Substitutions in a minibinder against DNA topoisomerase III

The starting design is an 88-residue helical minibinder modelled against DNA topoisomerase III from Chitinivibrio alkaliphilus, possibly a single domain of that enzyme.

Target sequence: MSMPCPCCKGILTKKEYGWECSHCSFKIPYVYRQVRLRQDDVSALVHEGKTPWRGEWKTRRGRTCQGRLLVSKEYTLQFQGRRFPAAPCPLCGSTLYVADAYLFCEHCSFILFRKIASRTLTPNELRDLLNRRRTDILSGFLSRETGKFFSCRLCLEQDGTVRFDFE

Starting binder sequence: MNEDNEELIESLLRLRSRYMSGEISKREVIREFEEATQDYEDVLEFFGGMDTDDFEELFENRDPRQVVSFFLQFIQILLADEAYRRRR

Here is the predicted structure of the unmutated complex.
Amino acid sequence: MSMPCPCCKGILTKKEYGWECSHCSFKIPYVYRQVRLRQDDVSALVHEGKTPWRGEWKTRRGRTCQGRLLVSKEYTLQFQGRRFPAAPCPLCGSTLYVADAYLFCEHCSFILFRKIASRTLTPNELRDLLNRRRTDILSGFLSRETGKFFSCRLCLEQDGTVRFDFE
Amino acid sequence: MNEDNEELIESLLRLRSRYMSGEISKREVIREFEEATQDYEDVLEFFGGMDTDDFEELFENRDPRQVVSFFLQFIQILLADEAYRRRR
């Protein structure tokens, strides 16, 4: 079965390792990041330029993550990790998005890690930090230098960086 | 831990400064961060909960100011670890 190329007037045909365009360099592999692409994903790439959001993708280290594939401006497949709108940015008031490993502002330079010093922040701790610019004393941070756990508050500075407050 | 936090902080500060001055590109920052960091993948996981795909996705999809903010956050975590160590 052949399909129109999403990037040009060419035709995608099945080859040994994936679909390849007869005219341009666009390709859709049968397997992407250790996941066999579903027929409806291939159809969506061809007709809409993007797949639906899926939760079955894998990182290079094997972690399952949410995301989708897009046809890029350079006529290649690009992976986009799933992100969700969330609280207002504490610096500028615009929308923060939650990605797998971090929060980021749609407008300004603000980024906040979801895991800090080997400790994953809970939703309530993130809310406190974003809304009140400080947390309660939290335990379970791991010192890189000593290998021992320690406790402190997290504080959000005016420039958006996180400071550790030991008292 | 193989390299101390002070050496890593100095390397990251130098990288950030060179990037902000325009001496190196965003792509060069990524490459040089990896070269400056022993156990690059483990450092990313330890301090930011990221694997290399998360870090590269950040580079591909975030603007340069957010890449700079990533390094600042990283440095703050390292400074906190130094402060904890000094309390001993």

Binder helices 3 to 5 form most of the interface. Acidic residues in and around helices 3 and 4 pair with target R60, R61 and R63, while binder M50, F70 and I77 gather around target F113. Helix 5 runs from the target loop at H107–S109 to target F166, and the binder's N terminus lies beside target R144 and E145. All structures and binding outcomes here come from computation, and none has been measured. Each round alters the incumbent, meaning the best design so far, and substitutions always refer to the binder.

1. T52R and R85M together come out far behind the starting design in the prediction. Binder T52 only grazes target R60, and binder R85 rests against target E145. The variant cannot be placed reliably. Adding positive charge near an arginine and removing it near a glutamate could both be unfavorable, but their effects are not separated.

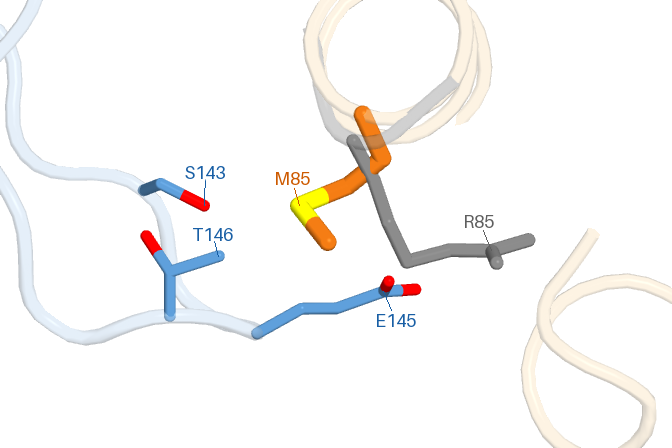
R85M near target S143, E145 and T146, with the old side chain gray, the new one orange and target residues blue. In every panel, a dashed line is a polar contact in that particular model; the description keeps to bonds found in a majority of the models.

2. Q66L is expected to reduce affinity greatly. In helix 5, the glutamine hydrogen-bonds to the backbone of target C105 and C108 and lies against S109 and I111. Leucine retains only the S109 contact. Its side chain cannot form hydrogen bonds, so it probably leaves this stretch of target backbone without a polar partner.

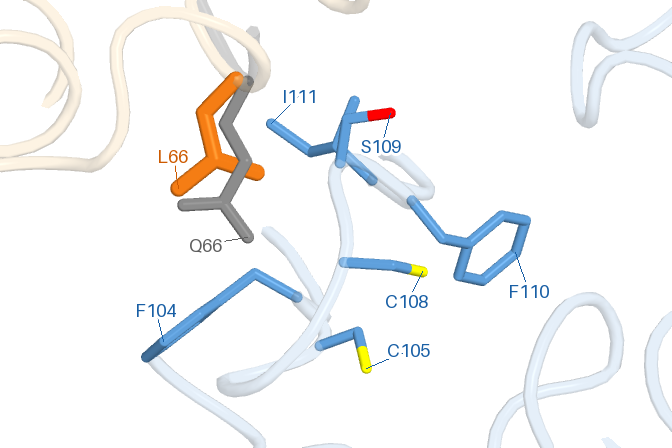
Q66L beside target C105, C108, S109 and I111.

3. With F47L and Y84F, the design comes out ahead in the prediction and becomes the incumbent. In helix 3, position 47 gives up packing against target R144 and only brushes target F113 and K115, while binder F46 gains a backbone hydrogen bond to target A117 but loses some packing. Position 84 sheds its hydroxyl and stays against target S143, F150 and F166. Closer backbone pairing or a less polar ring among phenylalanines might account for the gain.

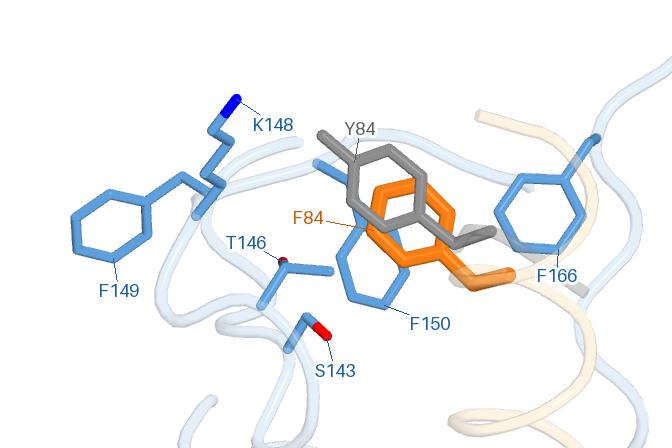
Y84F among target S143, F150 and F166.

4. E60K with Q73N makes binding much less likely, by the model, and yields no dependable placement. Binder E60 has only marginal contact with target Q78, whereas binder Q73 lies on target F113 and hydrogen-bonds to the backbone of I111 and V162. The shorter asparagine may fail to reach these groups, although the charge reversal could also contribute.

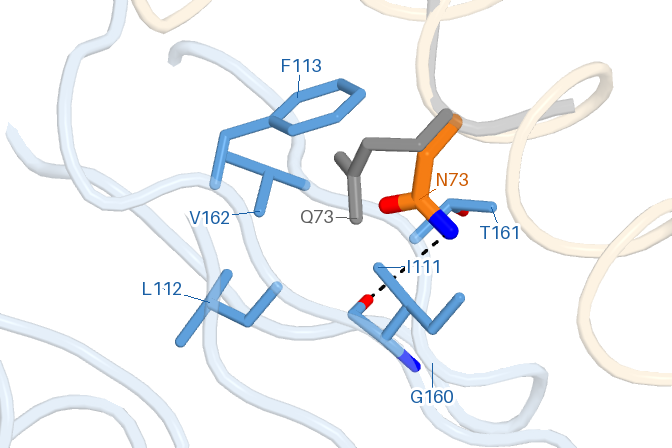
Q73N near target I111, F113 and V162.

5. L47W falls far behind the incumbent in the prediction. Tryptophan contacts target A117, R144 and F164, engaging more surface than leucine. However, binder N5 loses its hydrogen bonds to target R144 and E145, and binder F46 no longer packs against target A117. The bulky ring appears to make its contacts at the expense of others.

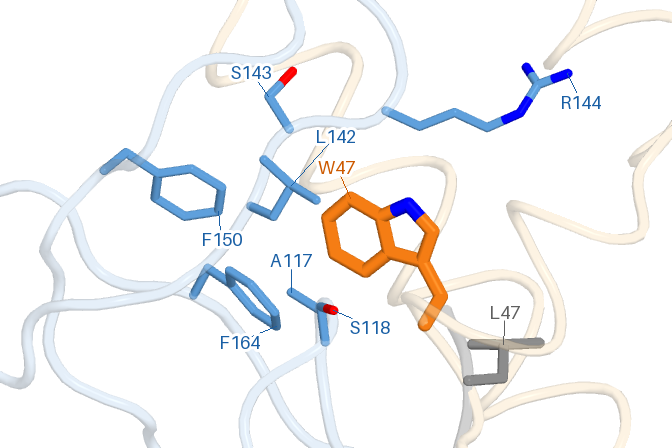
L47W with target A117, R144 and F164.

6. A80P is expected to reduce affinity sharply. The alanine sits in helix 5 against target F164, and the proline variant has no trustworthy bound arrangement. Proline lacks the backbone amide hydrogen that a helix needs, so it plausibly distorts this long binding element.

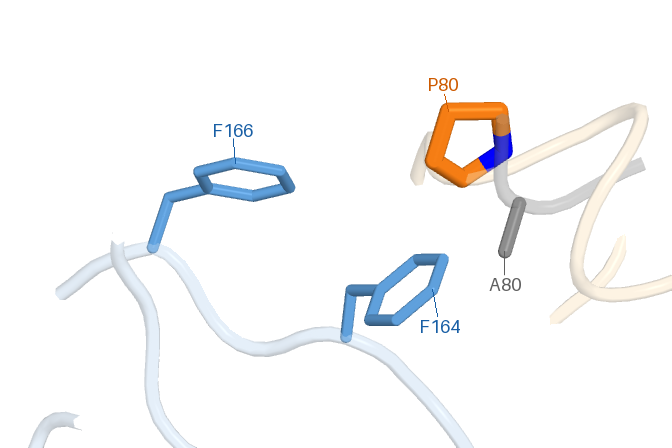
A80P next to target F164 and F166.

7. S69G leaves the design less likely to bind, by the model. Serine hydrogen-bonds to both the backbone and side chain of target S109, whereas glycine scarcely reaches that residue. Farther away, binder F46 loses its backbone bond to target S118. The missing hydroxyl and a more flexible helix 5 are both plausible causes.

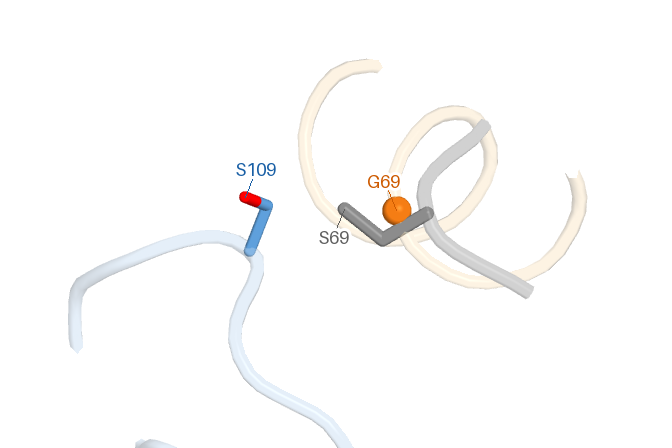
S69G opposite target S109.

8. The pair N5S and F74Y comes out far behind in the prediction, with no reliable complex. Binder N5, in helix 1, hydrogen-bonds to target R144 and E145, and binder F74 skims target F113. Serine may be too short for those bonds, or the tyrosine hydroxyl may disturb nonpolar packing around helix 5.

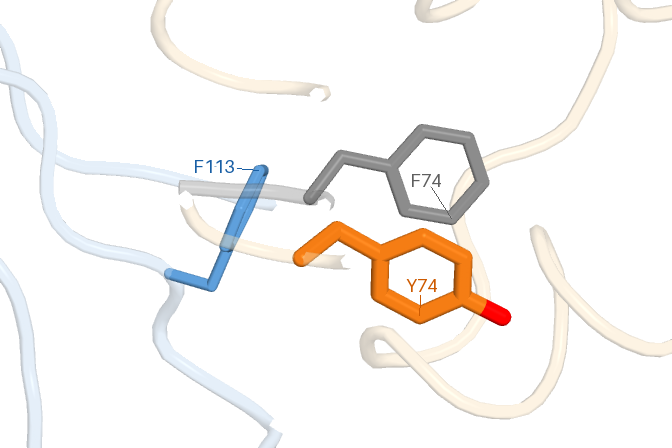
F74Y beside target F113.

9. Combining E60Q and R87V is expected to reduce affinity. Binder E60 lightly touches target Q78, and binder R87, near the end of helix 5, lies against target F166. Neither replacement keeps a stable contact. Valine probably lacks the reach to cover the aromatic ring, though its effect is not isolated.

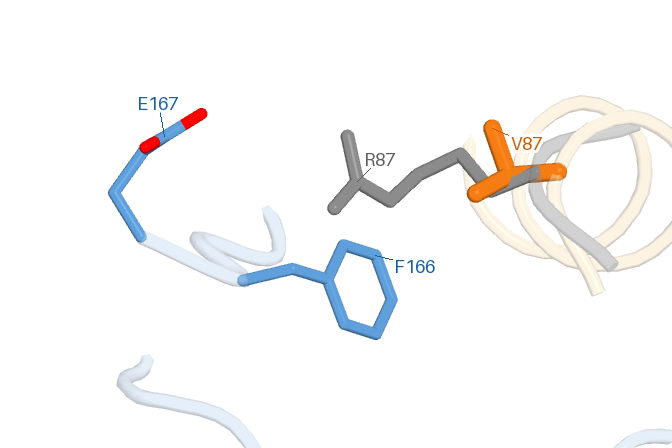
R87V near target F166 and E167.

10. R65W and R87W give a design that is far less likely to bind, by the model. At one end of helix 5, R65 hydrogen-bonds to the backbone of target H107 and contacts C108 and S109. At the other, binder R87 meets target F166. The variant's placement is uncertain, but rigid indole rings may fit poorly where flexible, charged chains lie.

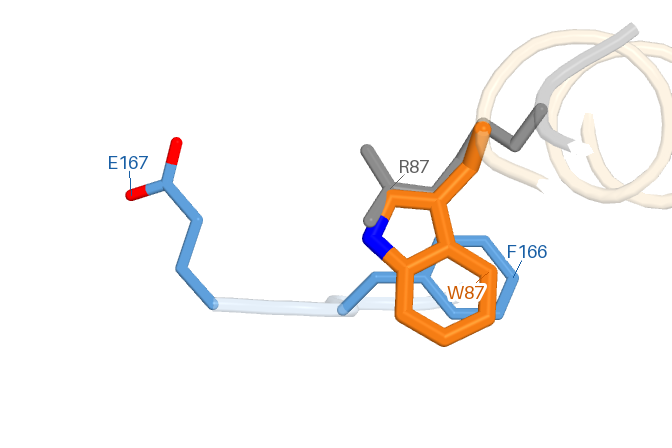
R87W alongside target F166 and E167.

11. For E57T, the expected reduction in affinity is large. The glutamate extends from helix 4 along target F79, Q80 and G81, hydrogen-bonding to the G81 backbone and to target Y102. No convincing complex emerges with threonine, which is probably too short to span this site and is also less suited to a helix.

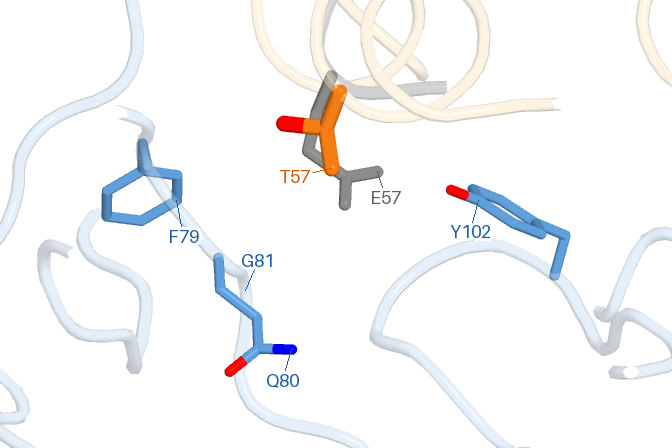
E57T among target F79, Q80, G81 and Y102.

12. N2S plus D53E ends up far behind in the prediction. Position 2 still bonds to target E145, now through its backbone. Binder D53 lies against target R33, T59 and R60 and forms a salt bridge with R60, but glutamate holds none of these contacts. Binder D54 also loses its bridge to target R63. Since charge is unchanged, side-chain length may matter here, although N2S could share responsibility.

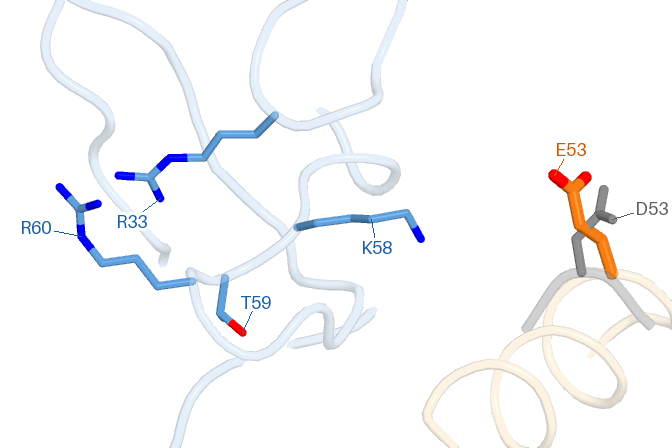
D53E near target R33, T59 and R60.

13. D81M comes out about level in the prediction and is not carried forward. The helix 5 aspartate hydrogen-bonds to target S143 and the backbone of R144 and E145, while methionine merely rests against S143. Relief of charge repulsion from target E145, together with added packing by binder F46, may offset the lost bonds.

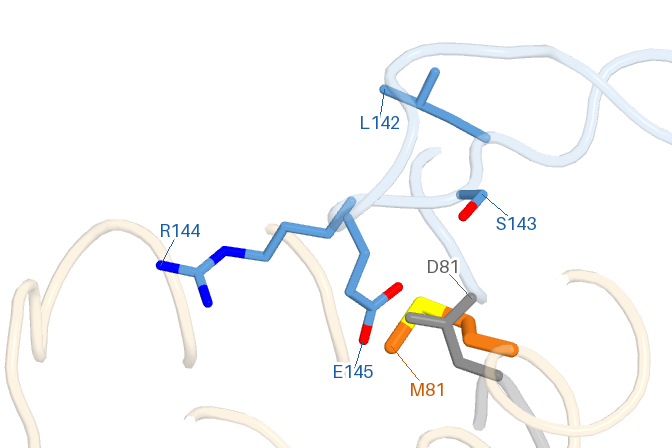
D81M beside target S143, R144 and E145.

14. With D54I and E82W, binding is much less likely, by the model, and the binder finds no well-defined position. Isoleucine cannot keep the salt bridge from binder D54 to target R63. Tryptophan removes a negative charge near target E145 but adds considerable bulk. The lost bridge is a plausible cause, though it is not tested alone.

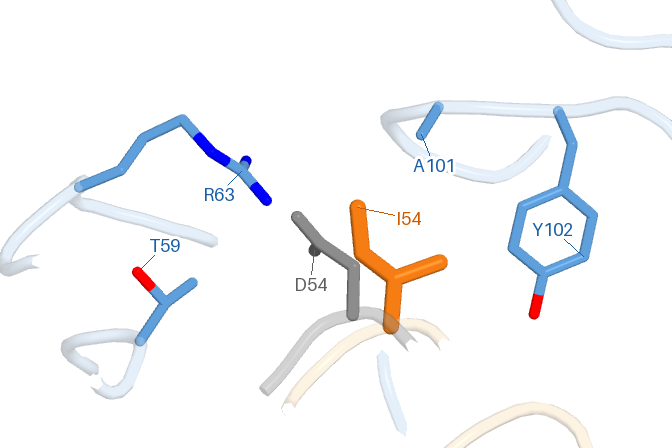
D54I with target T59, R63, A101 and Y102.

15. G48I is expected to enhance affinity, and this variant becomes the incumbent. The helix 3 glycine hardly meets target K115, whereas isoleucine packs against target F113. Binder D42 gains a salt bridge to target R61, and binder F46 trades its contacts with target A117 for packing on S118 and L142. The new side chain probably extends the nonpolar cluster around target F113 and may also steady the helix.

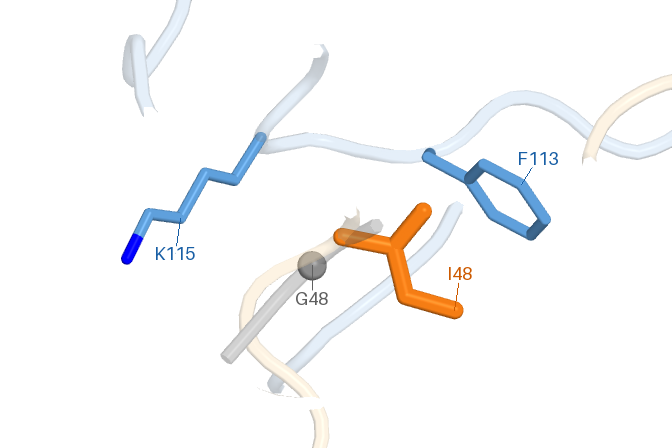
G48I near target F113 and K115.

16. L47I and R62H together land far behind in the prediction. Isoleucine preserves the contacts that leucine now makes with target A117 and R144 and adds a backbone bond to target S118, which binder F46 loses. Histidine, in the loop before helix 5, stays against target F104 but lacks arginine's hydrogen bond and packing with target Y102. That loss may be the greater cost, though neither substitution is isolated.

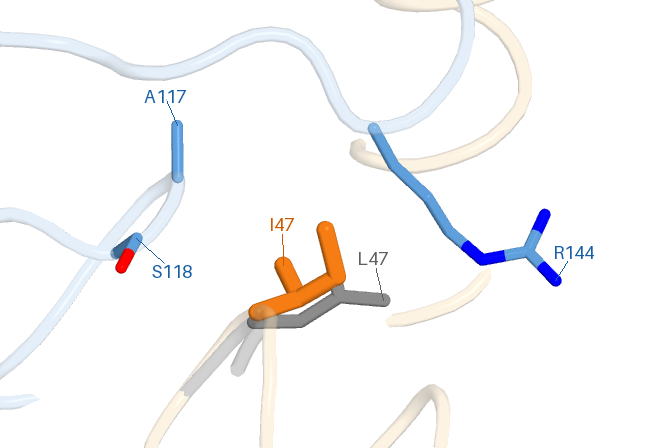
L47I beside target A117, S118 and R144.

17. E60Y with N61G is less likely to bind than the incumbent, by the model. Both original helix 4 residues hydrogen-bond to target Q78, and binder N61 also bonds to the backbone of target F79 and contacts Q80. Tyrosine only grazes Q78, and glycine makes no lasting contact. The pair seems to loosen the helix end from this target strand.

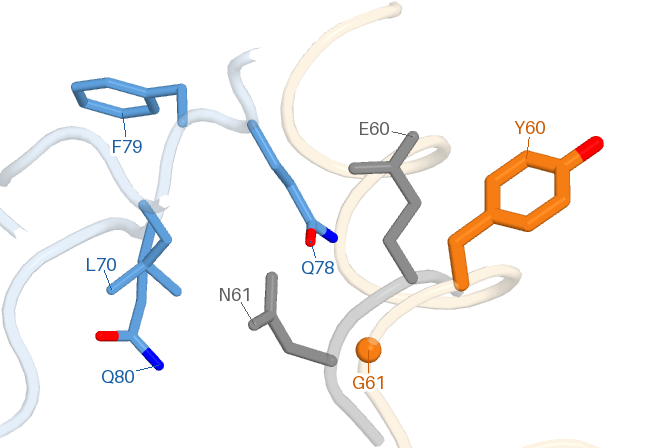
E60Y and N61G near target Q78, F79 and Q80.

18. I48Q is expected to reduce affinity substantially. Isoleucine lies against target F113, and the glutamine variant cannot be positioned with confidence. Since isoleucine also outperforms glycine, the position appears to reward nonpolar packing more than the mere presence of a side chain.

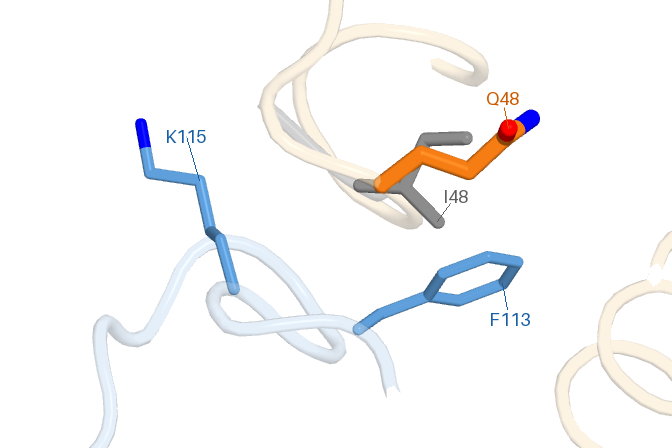
I48Q next to target F113 and K115.

The best design is that of round 15, carrying F47L, G48I and Y84F. It comes out far ahead of the start in the prediction, and its interface is modelled with confidence.

Final binder sequence: MNEDNEELIESLLRLRSRYMSGEISKREVIREFEEATQDYEDVLEFLIGMDTDDFEELFENRDPRQVVSFFLQFIQILLADEAFRRRR

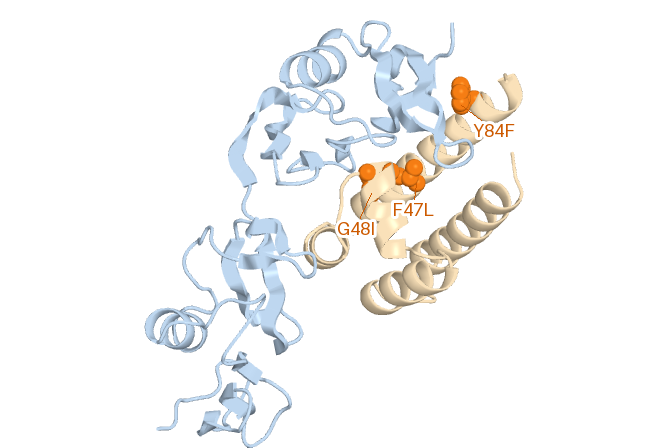
The final complex, with the target pale blue, the binder pale orange and the side chains from F47L, G48I and Y84F as orange spheres.

The predictions favor a nonpolar center flanked by closely fitted polar contacts. Binder I48, M50, F70 and I77 cover target F113, with the clearest evidence for a hydrophobic side chain at 48. Leucine at 47 and phenylalanine at 84, the latter against target F150 and F166, are favored as a pair. Single substitutions support keeping binder E57 to reach target G81 and Y102, and binder Q66 and S69 to hydrogen-bond along target C105–S109.

Paired substitutions suggest, less firmly, keeping binder D53 and D54 against target R60 and R63, asparagines at binder positions 5 and 61, glutamine at 73, and arginines at 62, 65 and 87. Binder position 81 tolerates methionine. The predictions disfavor tryptophan at 47, glutamine at 48, proline within helix 5, and most replacements that shorten a hydrogen-bonding side chain or remove its polar group.